# Minibinder variants against the Upf1 CH-rich domain

The target is the CH-rich domain of Upf1 (Regulator of nonsense transcripts 1) from Caenorhabditis elegans.

Target sequence: EQKLPEHACRYCGISDPLCVAKCTVCRKWFCNSNDGTSGGHIVHHMVRSQHKEAYTHKDSPCGDTQLECYRCGSKNVFNLGFIPGKKDQVVVIICRTPCASIAFQNDDNWSPEDWKSVIAEKQLLSWIVNVPSEEQVARARKITATQAVRMEELWRDH

Starting binder sequence: RRSRGATIVIIRHTRPDGSRGLLVIVIADSGRVWRIYVRIDDNDDYIVPREIEGRNGIYRQPRRVRASTFRDARAALRDAASRLLSGELKPEPQ

Predicted complex (target, then binder):
Amino acid sequence: EQKLPEHACRYCGISDPLCVAKCTVCRKWFCNSNDGTSGGHIVHHMVRSQHKEAYTHKDSPCGDTQLECYRCGSKNVFNLGFIPGKKDQVVVIICRTPCASIAFQNDDNWSPEDWKSVIAEKQLLSWIVNVPSEEQVARARKITATQAVRMEELWRDH
Amino acid sequence: RRSRGATIVIIRHTRPDGSRGLLVIVIADSGRVWRIYVRIDDNDDYIVPREIEGRNGIYRQPRRVRASTFRDARAALRDAASRLLSGELKPEPQ
Repeated sequence: EQKLPEHACRYCGISDPLCVAKCTVCRKWFCNSNDGTSGGHIVHHMVRSQHKEAYTHKDSPCGDTQLECYRCGSKNVFNLGFIPGKKDQVVVIICRTPCASIAFQNDDNWSPEDWKSVIAEKQLLSWIVNVPSEEQVARARKITATQAVRMEELWRDH
Repeated sequence: RRSRGATIVIIRHTRPDGSRGLLVIVIADSGRVWRIYVRIDDNDDYIVPREIEGRNGIYRQPRRVRASTFRDARAALRDAASRLLSGELKPEPQ
């Protein structure tokens, strides 16, 4: 086992900067592959640890970025989503409650009913954190759901 | 008839000192990416800076823009994206 970069997924070792996010609560990195778990590794970690904040890698398209609501700054990824603009290509990252329902009362470019979560099918949206390719997953360390749960228990217990 | 474009993604950016701002990410259809750090001052005005961060260095707009509403800030950001896409703005040597 050779030294992995700091941003390598703590479950499977995938380290492509486009495919990983950091839990800002515990500072561990996880990829967006769901191989061996019921959801993407970053989402699986957040659910198991009850950590709710995510940060993208500096070399990703979004750069060194904490996900948070553009209006109130809430970092709770399970309440974060986006609304694409109806008239242009402006997309806001915004919490579902309360900000999406109150932010655009007099603006016809964004509508609250167009809100979509940043988590779909138990993974972060692929345009925020890429899903690793099948080749990347094939080369990665294999992990089972049981192993991931055990790792989370060990981290919690020291 | 113009088919080129960019998506502008707006995220809250809380500065280390706790002050408010926005991170604005301009993503061209080509995959090129720029970042604009907008400041929100104590009067809730949006300050769109001259400086835009790109992979190739810092791009500078002709002037800073102060907008009193999010709609006006959005318009300034669309103008910035247009200047980036057209090539009007060039990265400054460092």

All structures and binding effects described here are computed, and none has been measured.

Step 1. If L23R is engineered into the starting binder, the target is predicted to find it an essentially unchanged partner. L23, on the binder's second strand, rests against target T65, whereas arginine hydrogen-bonds to T65 and to the backbone of target D64. Trading nonpolar packing for polar bonds appears to be an even exchange here. The starting design remains the current lead.

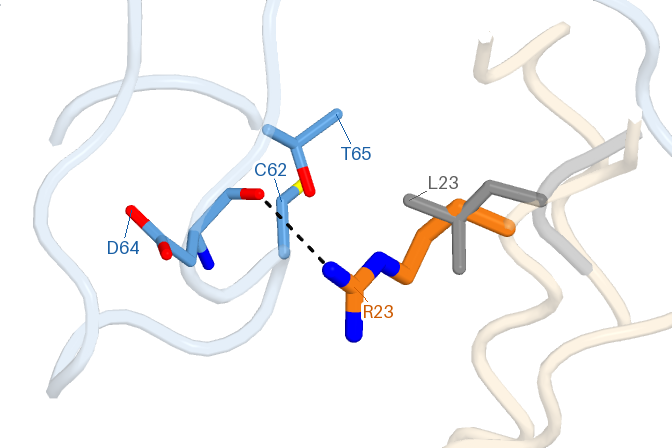
L23R beside target C62, D64 and T65, with the old side chain in gray, the new one in orange and target residues in blue. In every panel, a dashed line is a polar contact in that particular model; some don't hold up in repeat predictions, and the text doesn't count them.

Step 2. If the binder undergoes R74I, its complex with the target is expected to form more readily. From the binder's helix, R74 lies against target V90, N109 and W110 and forms a salt bridge with D107. Isoleucine keeps only the V90 contact, while binder R71 takes over the bridge. The gain may come from giving V90 a nonpolar neighbour while D107 still has a charged partner. R74I is carried forward.

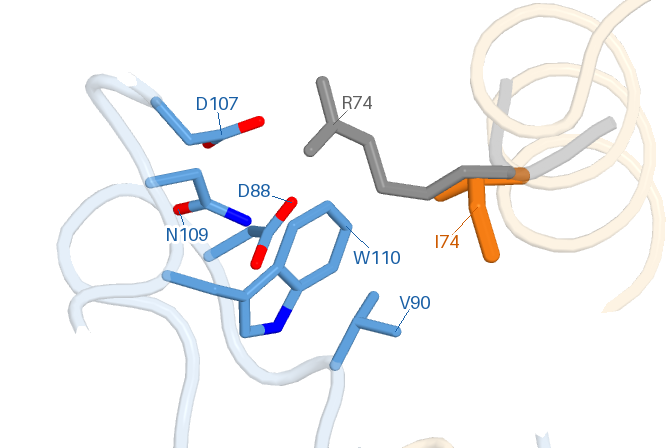
R74I with target D88, V90, D107, N109 and W110.

Step 3. If I27F goes ahead, the current lead is predicted to be slightly outperformed as a binder. I27, on the second strand, has no lasting contact with the target, but phenylalanine reaches target P61. Aromatic rings often stack well against proline, which plausibly accounts for the small gain, even though binder I10 loses touch with target V92. I27F is kept.

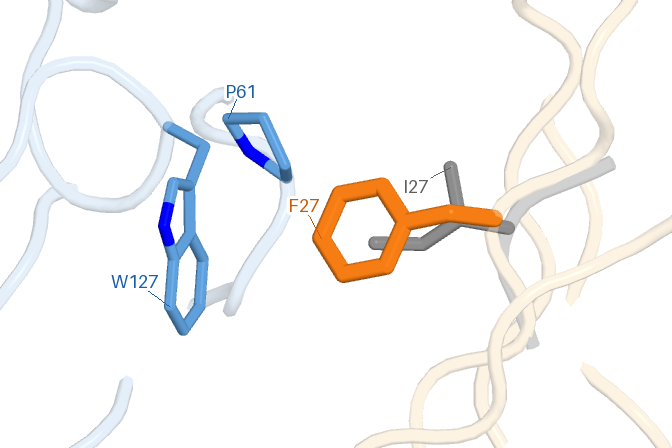
I27F with target P61 and W127.

Step 4. With T7Q built in, the target is expected to find the binder a slightly looser partner. T7, on the first strand, only grazes target Q89 and V91, and glutamine settles against V91. Further along the strand, however, binder I10 leaves target Y70 and binder R12 loses its hydrogen bond to the backbone of target R71. Those losses may outweigh the added packing, and the edit is dropped.

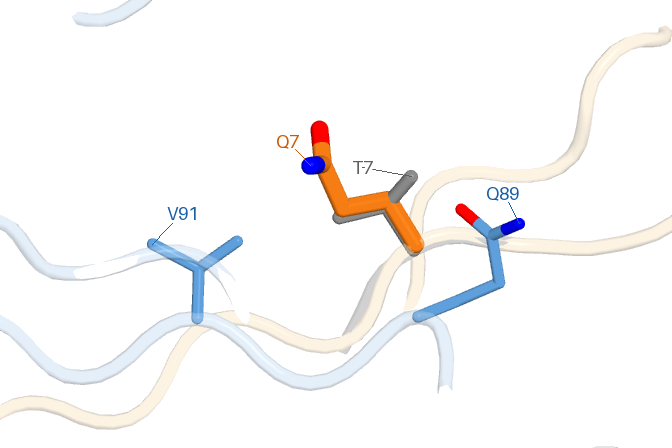
T7Q with target Q89 and V91.

Step 5. If the binder undergoes V9M+I10V+R71A, the complex is predicted to form about as readily. Methionine at position 9 touches target I93 and W127, just as valine does. Binder V10 preserves the backbone hydrogen bonds to target V91 and I93, but its side chain meets V92 in place of Y70 and V90. On the binder's helix, A71 gives up the salt bridge to target D107. The edits could be individually neutral or could offset one another, and none is retained.

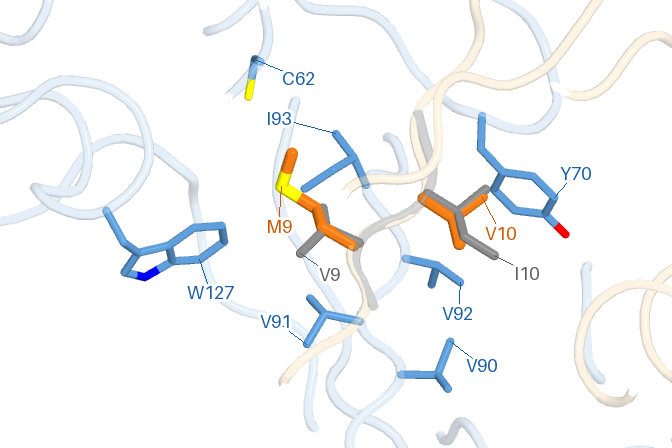
I10V and V9M with target residues including Y70, V90, V92, I93 and W127.

Step 6. If R12L goes ahead, the current lead is expected to remain the better binder. R12, on the first strand, lies along target E68, Y70 and G73 and hydrogen-bonds to the backbone of target R71. Leucine still meets E68 and Y70, but it misses G73 and its side chain cannot donate a hydrogen bond. This target loop seems to reward a long side chain with a polar tip, although the loss of the bridge from binder R71 to target D107 may also contribute. R12 stays.

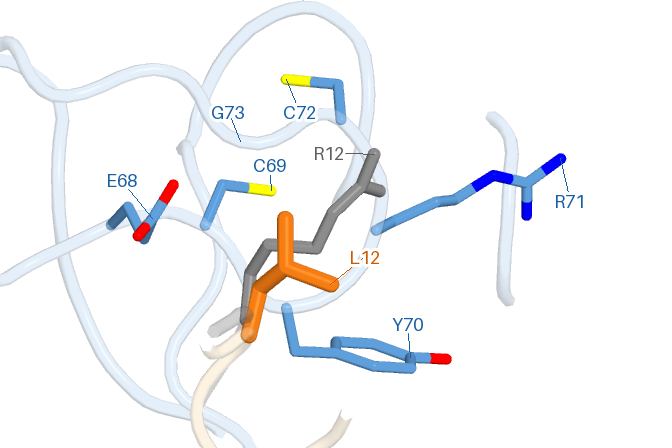
R12L with the target loop from E68 to G73.

Step 7. If S3L is engineered into the binder, the target is predicted to find it a slightly tighter partner. S3 sits in the binder's N-terminal loop without a stable target contact, and leucine merely brushes target Q89. Meanwhile, binder I10 loses its contact with target Y70. These contacts do not explain the improvement. S3L joins R74I and I27F in the current lead.

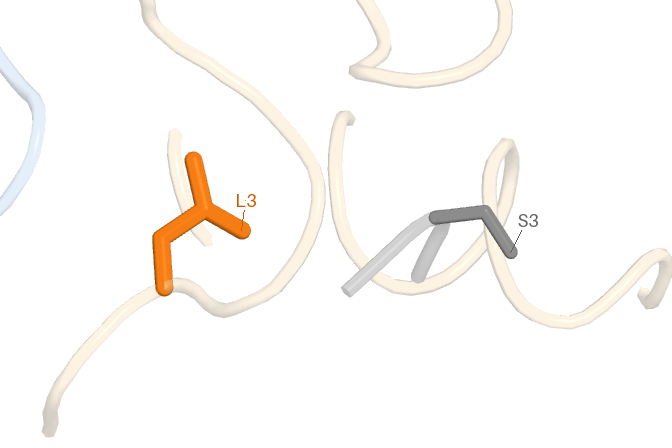
S3L, with the old binder laid onto the new pose and no target residue close enough to be drawn.

Step 8. If the binder undergoes I10S, the complex is expected to form far less readily. In the first strand, I10 packs against target V90 and pairs its backbone with target V91 and I93. Serine retains only the V91 pairing. Its neighbours also let go: binder I8 loses its backbone bond to target Q89, binder V9 leaves target I93, and binder R12 leaves target G73. A small polar residue offers little hydrophobic surface and favors a strand less than isoleucine or valine does, so it probably loosens the whole pairing. I10 stays.

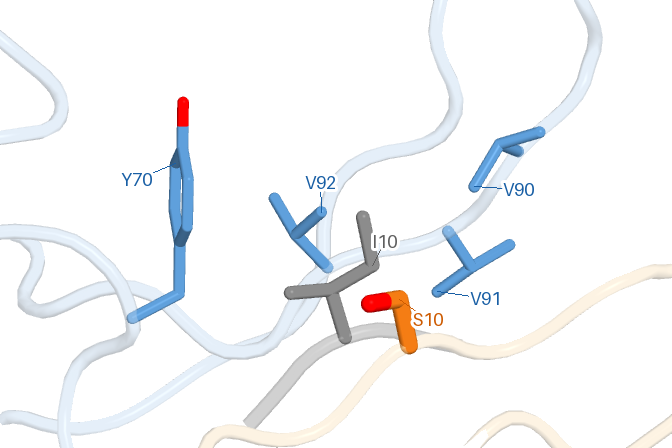
I10S with target Y70, V90, V91 and V92.

Step 9. If I8L goes ahead, the current lead is roughly matched in predicted binding. At this first-strand position, both isomers make backbone hydrogen bonds with target Q89 and V91 and lean on V90. Elsewhere, binder I10 regains target Y70, while binder R78 loses its salt bridge to target D88. Where the side chain branches seems to matter little, and the edit is not adopted.

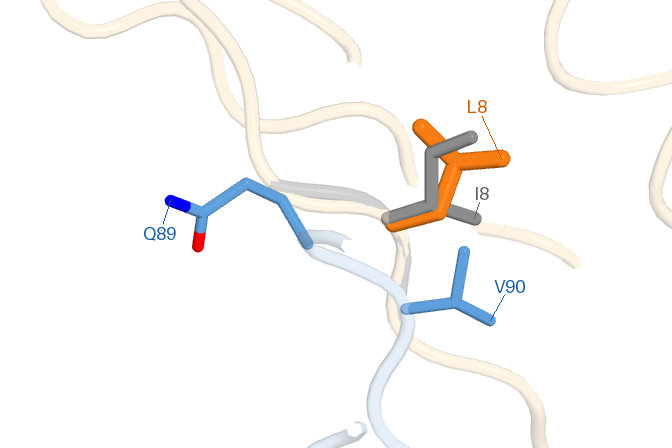
I8L with target Q89 and V90.

Step 10. With L3M+I8D+I74V built in, the target is expected to find the binder much the same partner. Methionine at position 3, like leucine, only skims target Q89. Binder D8 keeps the backbone bonds to target Q89 and V91 and the contact with V90 despite its charge, and binder V74 touches target W110 as well as V90. This fits a position 8 that works mainly through its backbone, though the combination could hide opposing effects. The current lead is unchanged.

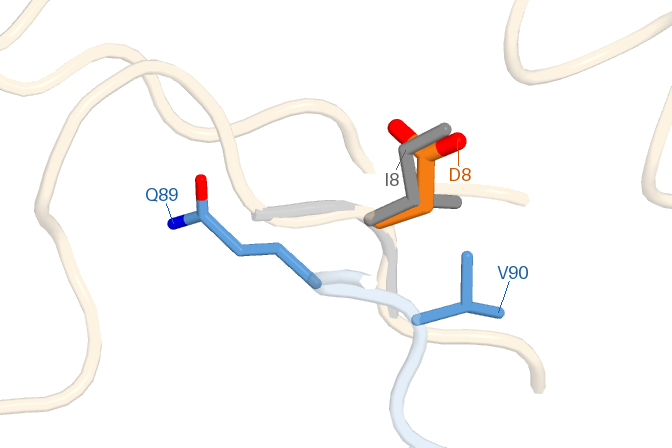
I8D with target Q89 and V90.

Step 11. If the binder undergoes R12M, the complex is predicted to form less readily. Methionine is flexible and unbranched like the stem of arginine, and it keeps the contacts with target E68 and Y70. Like leucine, though, it loses target G73 and the hydrogen bond to the backbone of target R71. Binder R20 picks up a bond to that backbone, apparently without making up the difference. The edit is set aside.

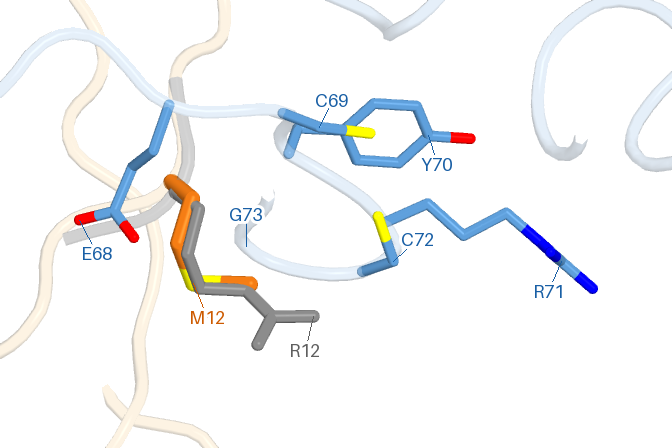
R12M with the target loop from E68 to G73.

Step 12. If I8F goes ahead, the variant is expected to bind about as well as the current lead. Phenylalanine repeats the backbone pairing with target Q89 and V91 and the contact with V90, and its larger ring finds no new partner. Binder R2 gains contacts with target K87, D88 and Q89, while binder R78 slips off target V90. Position 8 again looks tolerant, and isoleucine stays.

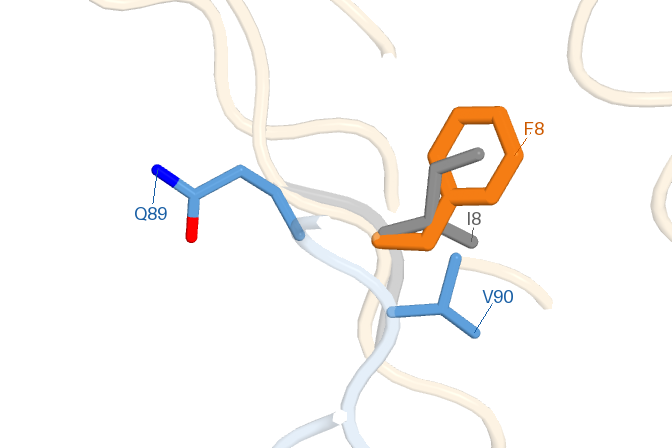
I8F with target Q89 and V90.

Step 13. If L22K is engineered into the binder, the target is predicted to find it a looser partner. L22, on the second strand, hardly reaches target Y70, whereas lysine lies against it and hydrogen-bonds to its backbone. However, binder R12 loses its bond to the backbone of target R71, and binder F70 and R78 lose target V92 and V90, respectively. A second positive side chain at this loop may disturb R12, costing more than the new bond returns. L22 is retained.

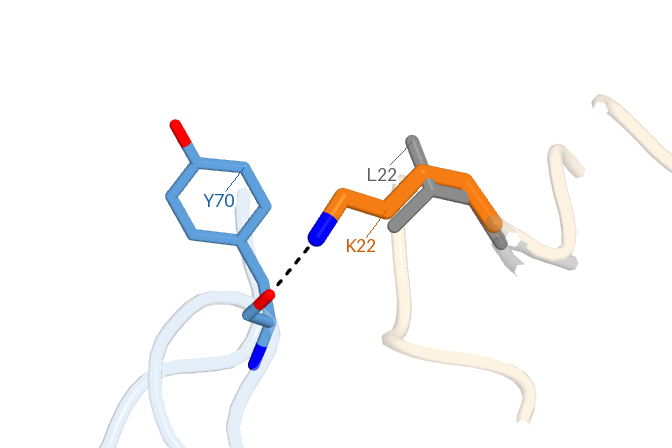
L22K with target Y70.

Step 14. If the binder undergoes I11W, the complex is expected to form about as readily. I11, on the first strand, touches only target I93, while tryptophan spreads over C62, L67, I93 and I128. At the same time, binder I25 loses target C62, and binder F27 moves from target P61 to W127. The bulky ring seems to redistribute packing among its neighbours with no net benefit, and the edit is not carried forward.

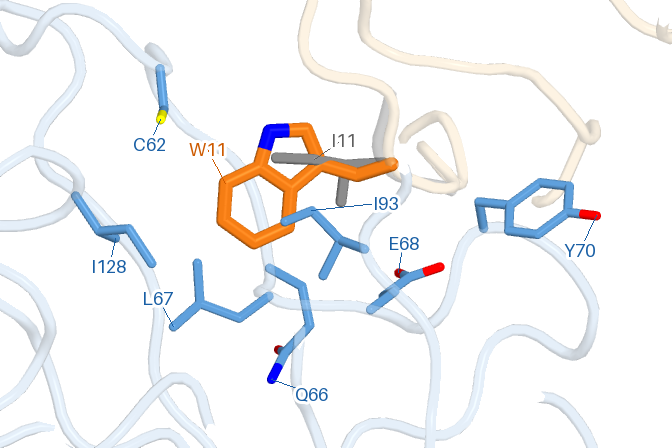
I11W with target residues including C62, L67, I93 and I128.

Step 15. If R12Y goes ahead, the current lead is predicted to stay the better binder. Tyrosine covers target E68, Y70 and G73, as arginine does, but lacks the hydrogen bond to the backbone of target R71. All three replacements of R12 lose that bond along with the positive charge, which suggests that packing alone is not enough here. Binder R35 also loses its bonds to the backbones of target S60 and P61, possibly adding to the cost. Arginine is kept.

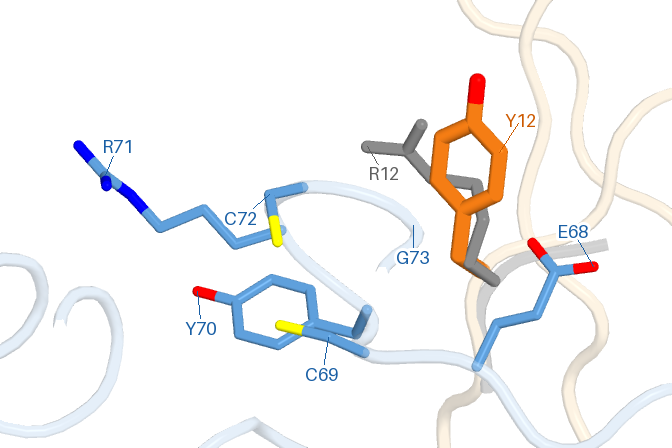
R12Y with the target loop from E68 to G73.

Step 16. With V9I built in, the target is expected to find the binder an all but unchanged partner. Both residues are branched, nonpolar and well suited to the first strand, and both sit against target I93 and W127. Elsewhere, binder R1 gains contact with target K87, while binder F27 loses target P61. The extra carbon brings no evident advantage, so V9 stays.

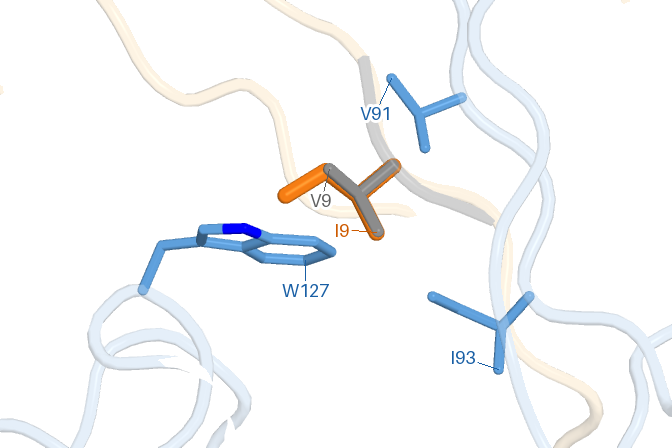
V9I with target V91, I93 and W127.

Step 17. If the binder undergoes I11M+I74R+S82E, the complex is predicted to form slightly more readily. Binder M11 keeps target I93 and extends to L67. Position 74, where isoleucine touches only target V90, returns to arginine, which adds target W110 and a salt bridge to D88; in the starting design its bridge goes to D107. Position 82, on the binder's helix, has no persistent target contact as either serine or glutamate. The added packing or the new bridge could explain the gain, but no single edit can be credited. All three are carried forward.

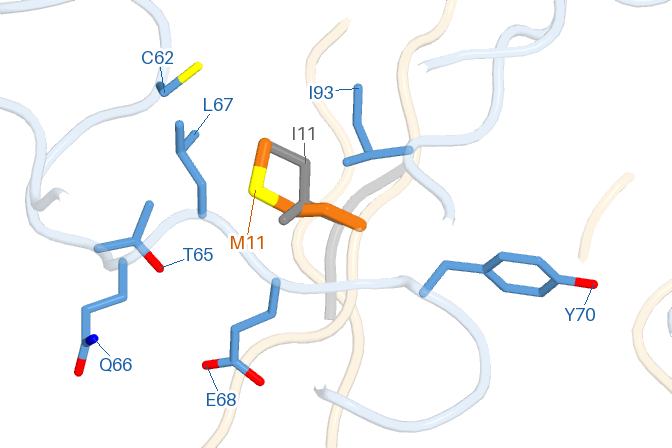
I11M with target residues including C62, L67, E68 and I93.

The design from step 17 is the best of the series. It differs from the start by S3L+I11M+I27F+S82E and is predicted to bind far better, with a confidently modelled interface.

Final binder sequence: RRLRGATIVIMRHTRPDGSRGLLVIVFADSGRVWRIYVRIDDNDDYIVPREIEGRNGIYRQPRRVRASTFRDARAALRDAAERLLSGELKPEPQ

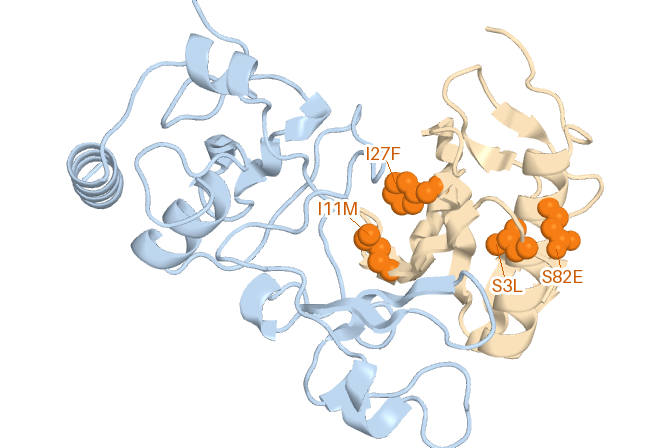
The whole final complex, with the target in pale blue, the binder in pale orange and the side chains that differ from the start as orange spheres.

The predictions favor a binder whose first strand pairs, through the backbones of positions 8 and 10, with target Q89, V91 and I93. Position 10 appears to need a branched hydrophobic side chain: isoleucine serves, valine is tolerated in a combination, and serine brings the largest setback. Position 12 favors arginine, which both packs along the target's E68 to G73 loop and hydrogen-bonds to its backbone. Position 8 is permissive, and positions 9 and 11 accept hydrophobic side chains of several sizes against target I93.

Around that strand, the predictions slightly favor phenylalanine at binder position 27, next to target P61, and leucine at position 3, for no clear structural reason. Binder I25, V33 and R35 cover the target's S60 to G63 stretch, and binder F70 meets target Y70, V92 and W110, though none of these binder positions is varied. Binder positions 74 and 78 lie over target V90, and as arginines both bridge to D88. The preference at 74 may depend on its surroundings, since isoleucine improves the starting design while the best design has arginine.

The changes to avoid are a small polar residue at binder position 10, a nonpolar or aromatic residue at 12, lysine at 22 and, less strongly, glutamine at 7. The last two add a local contact yet weaken predicted binding, so any new contact should be weighed against what the first strand, and R12 in particular, gives up.